Client: What is the target?

Consultant: A SAM domain-containing protein from Metastrongylidae nematodes, possibly just one domain of it. The binder is a 71-residue minibinder.

Client: Here is the target sequence: MKVCENFYSSTSDPCKICVPVNDLSLEQVVVLSQPMKQWTIEKVASELKKILDPVIVTKFVEQQIDGRSLGLLTTDLLMTHMGLALGPALKVVDFVQSMRKLQESQQASVGAGEARVP

And the starting binder: MSRDEFAERFVELLYEFYGEEDEEIRSFAKQFRKEVKEGKLDKDDLKLAARIYADDEELYDRLMKLIDKYS

Co-folded model of the target and the binder:
């Protein structure tokens, strides 16, 4: 209740925030997430550190792989141009495919709700 | 079943659905055979490969059954 002091938006109405950030679900956080194709090199590296050895992640930074480039990488490119073994390459491709499906599914849900205008 | 037999059956299923002329599948097959023979792919890696390369639900099911029989 005592969160009226808490403001973090430069443009938002603060009274609406008094109901709270604390009640935001993980689903709302995911909807607010930046689309993968807009990720910076640093964001890509941050996400890949969750699934890959840091030594491997440095290869992505060295090649300046941003979210757009990440989405274009195939298993073959990962192995031939970045020197990854097949296992790690599979993990990267799977991560990309899973992220696309998650973000497309959430966009489809929102669109379907709006399609019921009449 | 042996590593070599498993690898060949896995690749044969991919060729059955995509054709042997598909360059992406041929490139994968070369590396997959090598790393299966070397024992470098665990069951989770094999399942990832099936999920990535099987666009068709029947292909996916057959690959998963093959992995289970092998593992």
């Amino acid at each position: 209740m005592k969160v009226c002091e808490n403001f973090y938006s430069s443009t938002s109405d603060p009274c609406k925030i008094c109901v709270p950030v604390n009640d935001l679900s993980l689903e709302q956080v995911v909807v607010l997430s930046q689309p993968m194709k807009q990720w910076t090199i640093e964001k890509v590296a941050s996400e890949l550190k969750k699934i890959l050895d840091p030594v491997i992640v440095t290869k992505f930074v060295e090649q300046q792989i941003d979210g757009r480039s990440l989405g274009l990488l195939t298993t073959d490119l990962l192995m031939t141009h970045m020197g990854l073994a097949l296992g790690p390459a599979l993990k990267v491709v799977d991560f990309v495919q899973s992220m696309r499906k998650l973000q497309e599914s959430q966009q489809a849900s929102v669109g379907a709700g709006e399609a019921r205008v009449p | 079943m042996s590593r070599d037999e498993f690898a060949e059956r896995f690749v044969e299923l991919l060729y059955e659905f995509y054709g042997e002329e598909d360059e992406e599948i041929r490139s994968f097959a070369k590396q997959f055979r090598k790393e299966v023979k070397e024992g470098k792919l665990d069951k989770d890696d094999l399942k990832l490969a099936a999920r990535i390369y099987a666009d068709d639900e029947e292909l996916y099911d057959r690959l998963m059954k093959l992995i289970d029989k092998y593992s």

Where do they meet?

Consultant: On a mostly helical patch of the target, where hydrophobic Met79, Leu86, Leu90 and Val93 lie alongside polar Thr75 and charged Asp76, Lys91 and Asp94. The binder faces it mainly with its second and third helices. Every structure and effect on binding discussed here comes from computer prediction, not measurement.

Client: The first candidate changes the binder's aspartate 45 to asparagine and isoleucine 52 to serine, both in helix three. Asp45 grazes the target's Gly87, Leu90 and Lys91; Ile52 rests against Leu90, Val93 and Asp94. Does the hold weaken?

Consultant: Yes, the predicted hold is greatly reduced, with no reliable bound arrangement. Serine may leave a hydrophobic patch uncovered, though the lost charge could also matter. The starting design stays.

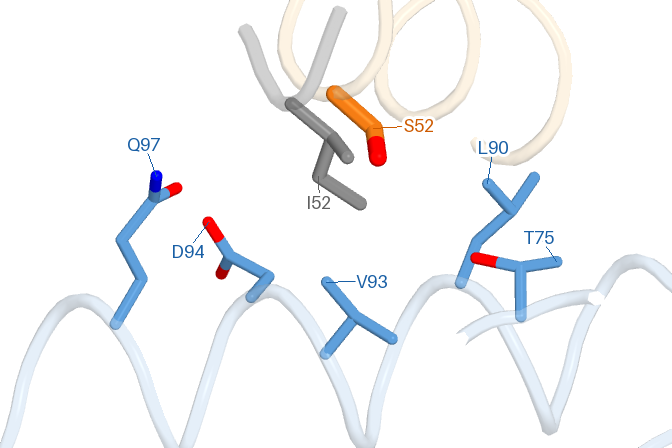
Isoleucine 52 to serine near the target's Leu90, Val93 and Asp94, with old side chain gray, new orange and target residues blue. Each close-up shows one of several predicted models, with close polar atoms joined by dashes; the text goes by what most predictions agree on, which may be fewer bonds.

Client: Take glutamine 31 to tyrosine in helix two and aspartate 44 to tyrosine in helix three. Gln31 lies against the target's Met79; Asp44 has no lasting contact. Is it true that recognition suffers?

Consultant: Not true; predicted recognition improves. Tyr31 keeps Met79 and also touches and hydrogen-bonds to Asp76, while Tyr44 leans on Lys91. The rings probably cover more surface, though neither earns separate credit. This becomes the best design so far.

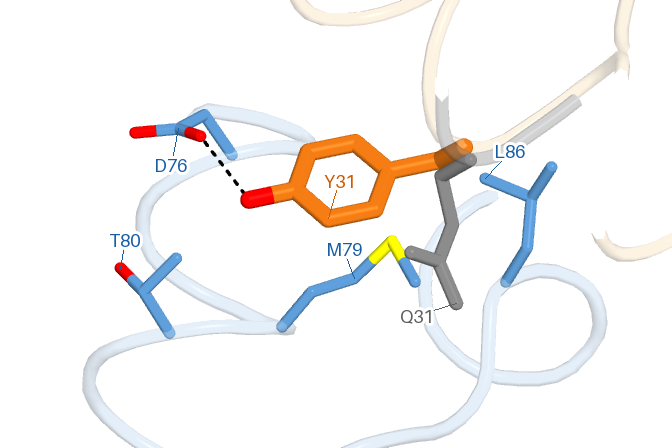
Glutamine 31 to tyrosine, with the target's Asp76 and Met79.

Client: Consider glutamate 35 to leucine and alanine 49 to leucine. Glu35, in helix two, touches the target's Leu86 and hydrogen-bonds to its backbone; Ala49, in helix three, meets Leu90. Is this a downgrade from the best design so far?

Consultant: Yes, a large predicted downgrade, without a dependable placement. Leucine cannot make that side-chain hydrogen bond, and it may be too bulky for alanine's space.

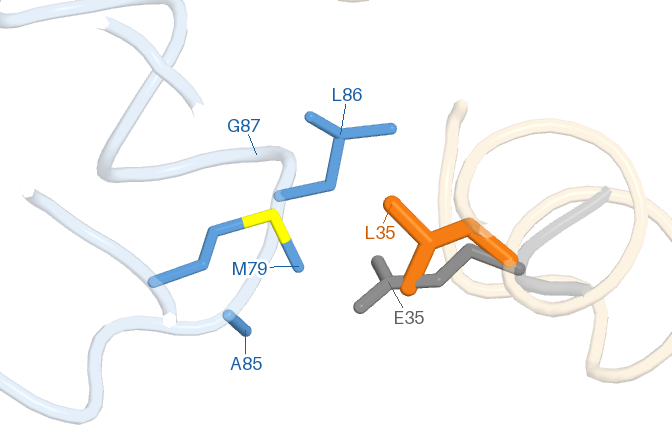
Glutamate 35 to leucine, overlaid on the earlier pose near the target's Ala85 and Leu86.

Client: Categorise tyrosine 31 to phenylalanine with aspartate 45 to lysine. Tyr31 meets the target's Asp76 and Met79; Asp45 brushes Gly87, Leu90 and Lys91.

Consultant: Strongly affinity-reducing, by prediction, and the binding position is uncertain. Phenylalanine lacks the hydroxyl for bonding to Asp76, and Lys45 may repel the target's Lys91.

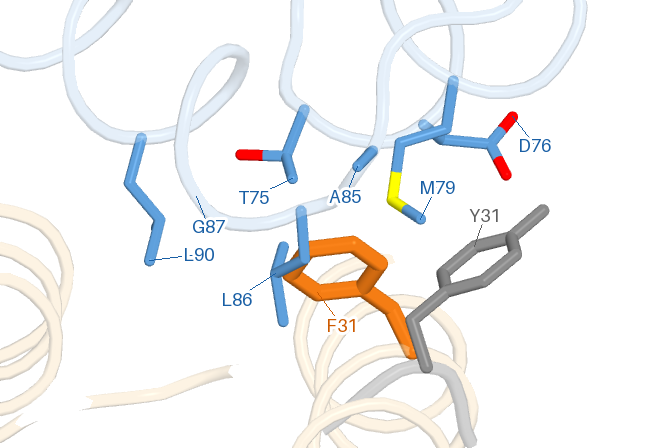
Tyrosine 31 to phenylalanine, overlaid on the earlier pose beside the target's Asp76 and Met79.

Client: Assume leucine 41 to tryptophan and isoleucine 52 to tyrosine. The binder's loop residue Leu41 touches the target's Leu86; Ile52 covers Leu90, Val93 and Asp94. Does binding drop?

Consultant: Yes, it is predicted to drop steeply, leaving no convincing complex. Either large ring could crowd the interface.

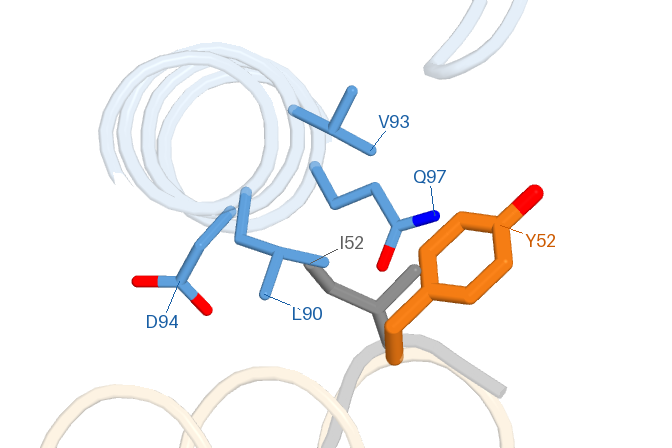
Isoleucine 52 to tyrosine, overlaid on the earlier pose near the target's Leu90, Val93 and Asp94.

Client: Following tyrosine 31 to tryptophan and leucine 48 to aspartate, how does binding compare? Tyr31 contacts the target's Asp76 and Met79; Leu48, in helix three, nestles against Leu90, Lys91 and Asp94.

Consultant: It is expected to bind far worse, with no settled orientation. Asp48 replaces a hydrophobic contact with a negative charge near Asp94, a plausible penalty, and tryptophan may also fit poorly.

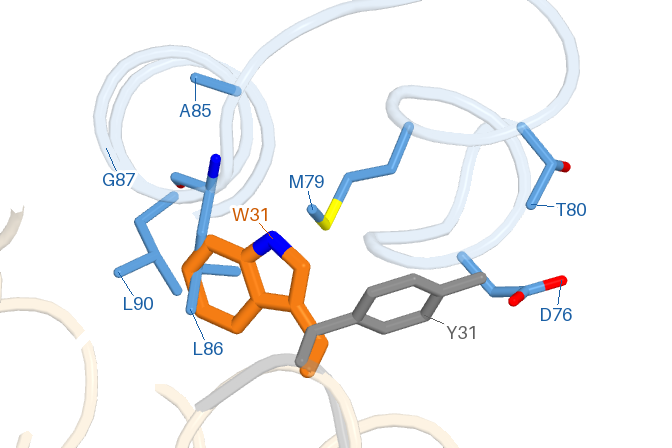
Tyrosine 31 to tryptophan, overlaid on the earlier pose near the target's Asp76, Met79 and Leu86.

Client: Now serine 27 to arginine and isoleucine 52 to glutamine. Ser27, in helix two, hydrogen-bonds to the target's Asp76; Ile52 sits against Leu90, Val93 and Asp94. Is the hold reduced?

Consultant: No, the predicted hold becomes firmer. Arg27 forms a salt bridge with Asp76. Gln52 still touches Leu90 and Val93, and hydrogen-bonds to Thr75 and the Leu90 backbone. Charge pairing and these bonds probably help, but their shares are unknown.

Elsewhere, the binder's Glu35 reaches Ala85, and its Glu24 comes against the like-charged Asp76. Tyr31 loses its Asp76 bond, Leu41 leaves Leu86, and Tyr44 leaves Lys91. This is now the best design so far, retaining both added tyrosines.

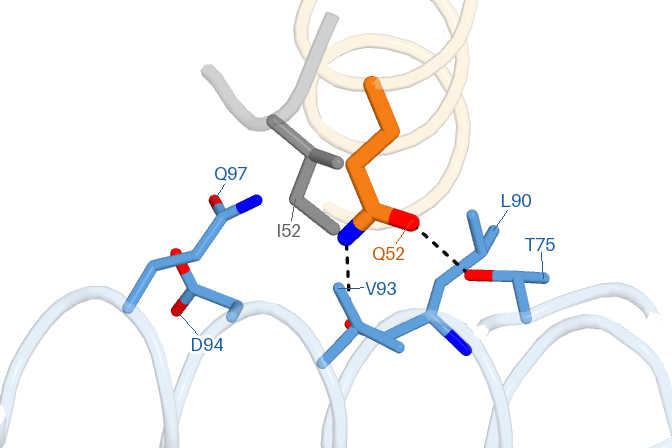
Isoleucine 52 to glutamine, with the target's Thr75, Leu90 and Val93.

Client: Suppose I claim that phenylalanine 32 to asparagine with tyrosine 53 to histidine impairs recognition. Phe32, in helix two, presses on the target's Leu86, and Tyr53, in helix three, on Thr75. True?

Consultant: True, predicted recognition is badly impaired, and no trustworthy fit emerges. Both replacements are smaller and more polar, so they probably cover those residues less well.

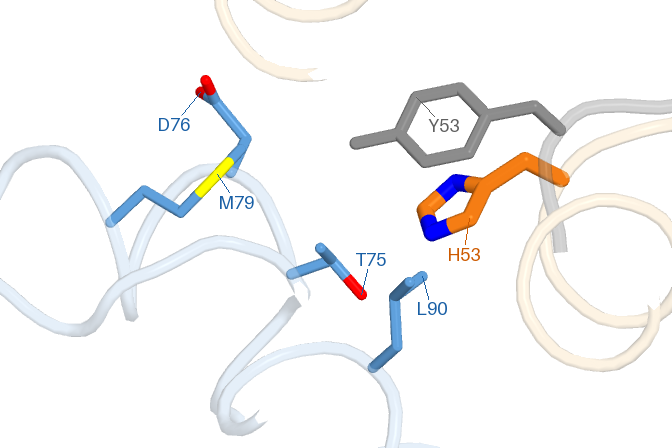
Tyrosine 53 to histidine, overlaid on the earlier pose near the target's Thr75 and Asp76.

Client: Should lysine 30 to arginine with lysine 34 to arginine count as a downgrade? Neither helix-two lysine consistently touches the target.

Consultant: No, it is essentially a lateral move in the predictions. The arginines make no lasting contact either, and the charge is conserved, which likely explains it. The lysines stay.

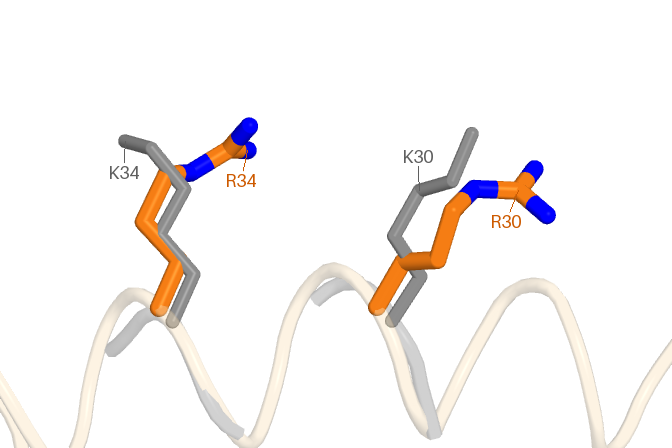
Lysine 30 to arginine and lysine 34 to arginine, with no target residue close enough to draw.

Client: How would you class arginine 27 to leucine with tyrosine 31 to tryptophan? Arg27 pairs with the target's Asp76, and Tyr31 rests on Met79.

Consultant: As heavily affinity-reducing in the modelling, with no clear docking position. Leucine cannot form the salt bridge. Tryptophan 31 again appears in a losing pair, but never alone.

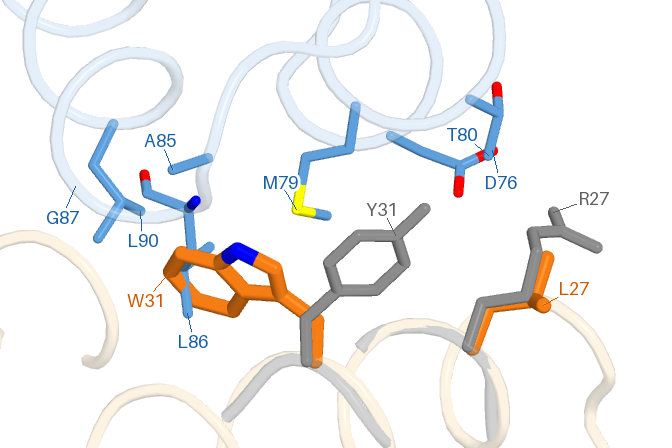
Tyrosine 31 to tryptophan and arginine 27 to leucine, overlaid on the earlier pose near the target's Asp76 and Met79.

Client: Assume glutamate 35 to arginine and glutamine 52 to serine. Glu35 touches the target's Ala85 and Leu86, bonding to the latter's backbone; Gln52 has its contacts with Thr75, Leu90 and Val93. Does binding fall?

Consultant: Yes, it is predicted to fall sharply, with the binder's placement unresolved. Serine is probably too short to replace glutamine, and arginine reverses the charge beside Leu86.

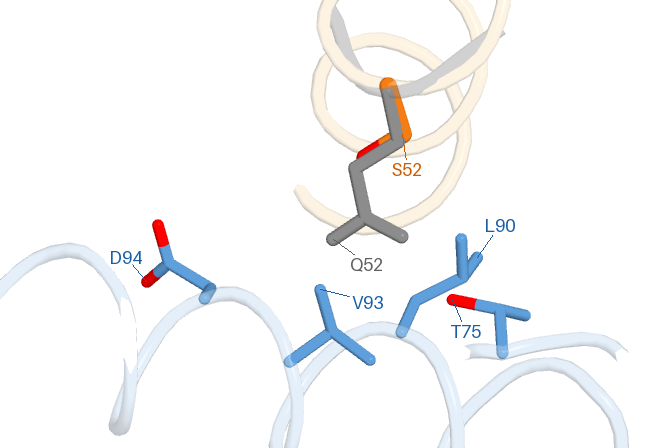
Glutamine 52 to serine, overlaid on the earlier pose near the target's Thr75, Leu90 and Val93.

Client: How does the binder fare after glutamate 24 to arginine and arginine 27 to alanine? Glu24, in helix two, sits against the target's like-charged Asp76, which Arg27 pairs with.

Consultant: It is predicted to bind worse. Arg24 touches Asp76 without a salt bridge, and Ala27 makes no persistent contact. The binder's Tyr53 gains a hydrogen bond to Asp76, apparently too little to compensate. The positive charge seems better placed at 27.

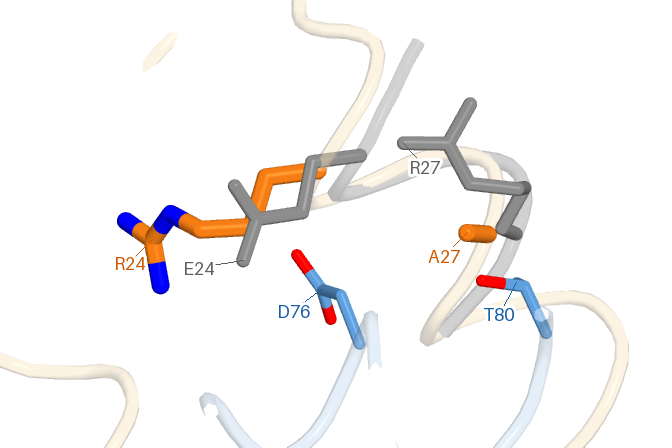
Glutamate 24 to arginine and arginine 27 to alanine, with the target's Asp76 and Thr80.

Client: Does glutamate 35 to aspartate with leucine 48 to methionine loosen the hold? Glu35 meets the target's Ala85 and Leu86; Leu48 meets Leu90, Lys91 and Asp94.

Consultant: No, the computed hold is about the same. Met48 keeps leucine's contacts. Asp35 only skims Leu86, without the backbone bond, and the binder's Asp45 loses a salt bridge it makes with Lys91 in the best design so far. Those bonds therefore seem dispensable here. Neither change is kept.

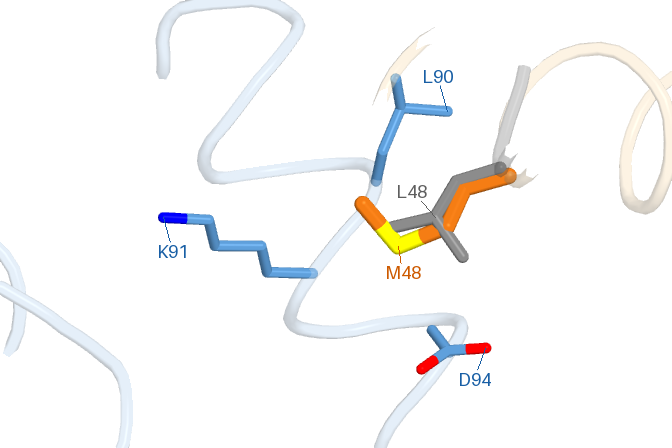
Leucine 48 to methionine, with the target's Leu90, Lys91 and Asp94.

Client: True or false: glutamate 35 to lysine with glutamine 52 to isoleucine impairs recognition. Glu35 bonds to the target's Leu86 backbone, and Gln52 to Thr75 and the Leu90 backbone.

Consultant: True, severely so by prediction, with no credible bound structure. Isoleucine gives up glutamine's hydrogen bonds, but earlier designs accommodate it, so suspicion also falls on the positive charge at 35.

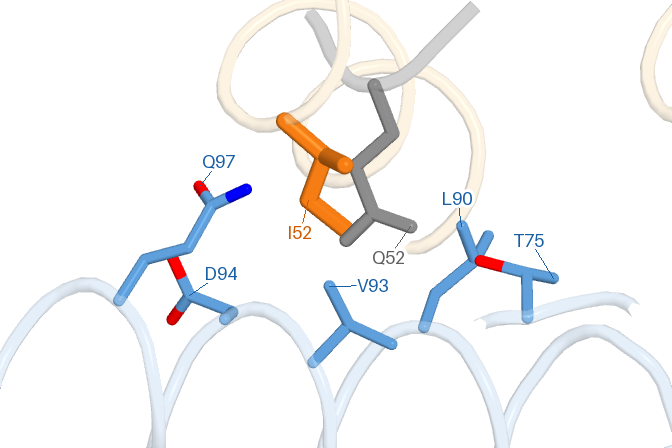
Glutamine 52 to isoleucine, with the target's Thr75, Leu90 and Val93.

Client: Is phenylalanine 32 to isoleucine with glutamate 35 to arginine a downgrade? Both original residues touch the target's Leu86, and Glu35 also reaches Ala85.

Consultant: Yes, a major predicted downgrade, with no assured fit. Both changes alter the surface that receives Leu86, so the lost ring, the reversed charge or both could be responsible.

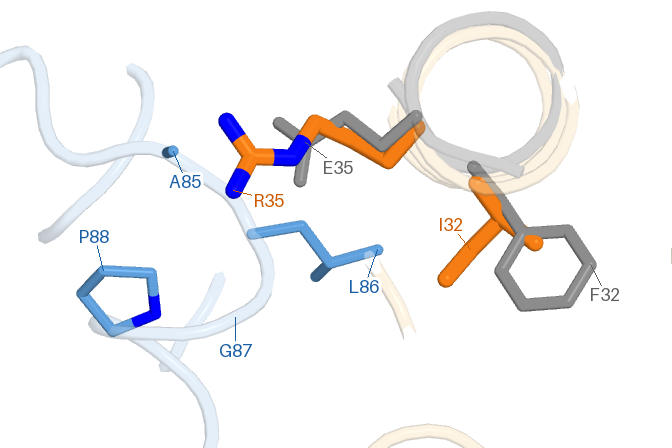
Glutamate 35 to arginine and phenylalanine 32 to isoleucine, overlaid on the earlier pose near the target's Ala85 and Leu86.

Client: Categorise alanine 49 to isoleucine with tyrosine 53 to leucine. Ala49 abuts the target's Leu90, and Tyr53 its Thr75.

Consultant: Markedly affinity-reducing, according to the prediction, which cannot place the binder reliably. Isoleucine may crowd Leu90, as leucine might at 49, while Leu53 may fall short of Thr75.

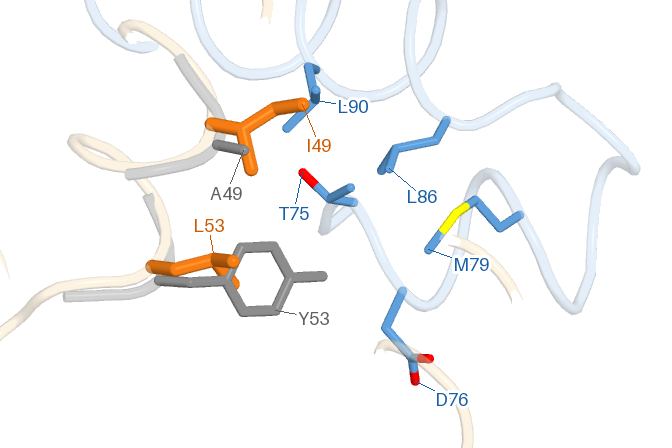
Tyrosine 53 to leucine and alanine 49 to isoleucine, overlaid on the earlier pose near the target's Thr75 and Leu90.

Client: Suppose phenylalanine 28 to asparagine and aspartate 45 to asparagine. Phe28, in helix two, lies against the target's Leu86; Asp45 pairs with Lys91. Is a drop expected?

Consultant: Yes, a large predicted drop, and the complex is ill-defined. Since an earlier candidate loses the Lys91 bridge without apparent cost, removing the hydrophobic ring looks the likelier cause, though that is unproven.

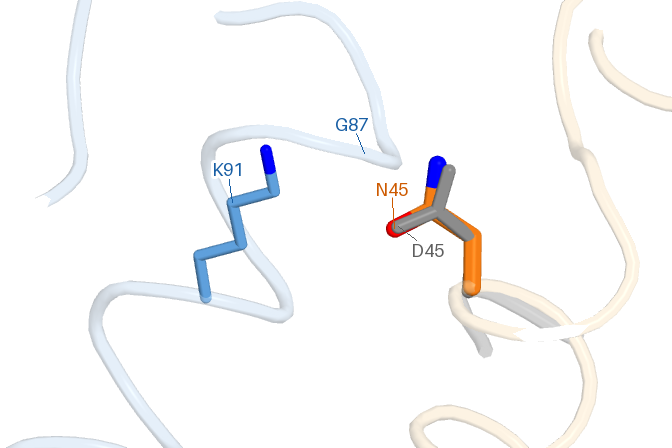
Aspartate 45 to asparagine, with the target's Gly87 and Lys91.

Client: How does binding compare after leucine 48 to tryptophan and glutamine 52 to histidine? Both original residues touch the target's Leu90, with Leu48 also reaching Lys91 and Asp94, and Gln52 reaching Thr75 and Val93.

Consultant: It is modelled as binding much worse, without a dependable orientation. Rigid rings may not fit where more flexible side chains wrap around Leu90.

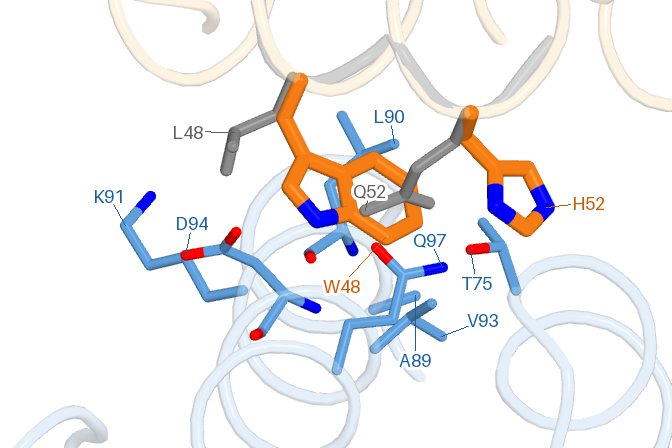
Glutamine 52 to histidine and leucine 48 to tryptophan, overlaid on the earlier pose near the target's Leu90, Val93 and Asp94.

Client: Does phenylalanine 32 to tryptophan with tyrosine 53 to methionine weaken the hold? Phe32 contacts the target's Leu86, and Tyr53 its Thr75.

Consultant: Yes, the predicted hold is greatly reduced. Trp32 still meets Leu86, but Met53 has no sustained contact, and the binder's Tyr44 loses a hydrogen bond it makes to Asp94 in the best design so far. Uncovering Thr75 may be costly, or the larger ring may shift the fit.

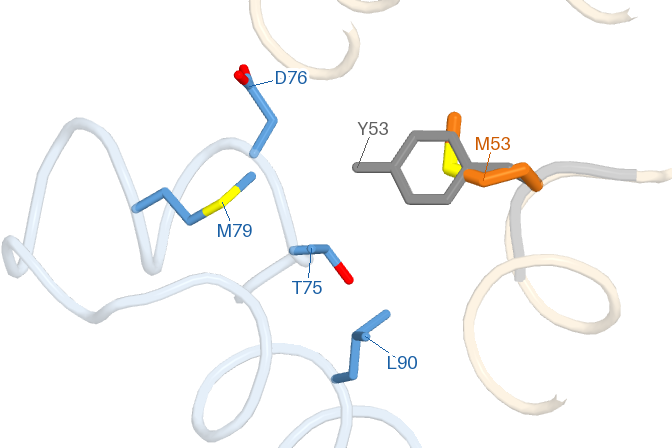
Tyrosine 53 to methionine, with the target's Thr75, Asp76 and Met79.

Client: Which design is best overall?

Consultant: The one combining serine 27 to arginine, glutamine 31 to tyrosine, aspartate 44 to tyrosine and isoleucine 52 to glutamine. It is predicted to bind far better than the start, with a confidently modelled interface.

Its sequence is: MSRDEFAERFVELLYEFYGEEDEEIRRFAKYFRKEVKEGKLDKYDLKLAARQYADDEELYDRLMKLIDKYS

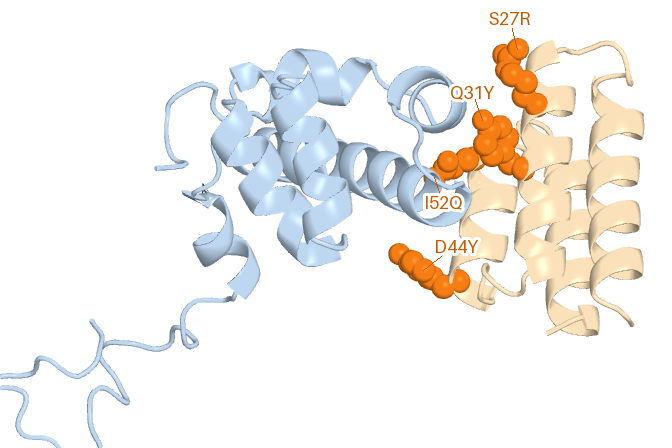
The final complex, target pale blue and binder pale orange, with side chains that differ from the start as orange spheres.

Client: What does this target want from a binder?

Consultant: The predictions favor hydrophobic cover with well-placed polar partners. On the binder, that means Phe28 and Phe32 against the target's Leu86, Tyr31 over Met79, and small Ala49 plus leucine or methionine at 48 against Leu90. Gln52 bonds to Thr75 and the Leu90 backbone while touching Val93, and Tyr53 covers Thr75. Arg27 pairs with Asp76, Tyr44 bonds to Asp94, Asp45 faces Lys91, and an acidic residue suits 35.

They disfavor positive charge at 35 or 45, bulk at 49, aspartate or tryptophan at 48, serine or rings at 52, and replacing Arg27 or the aromatics at 28, 31, 32 and 53. Because every change comes paired with another, these single-position preferences remain inferences.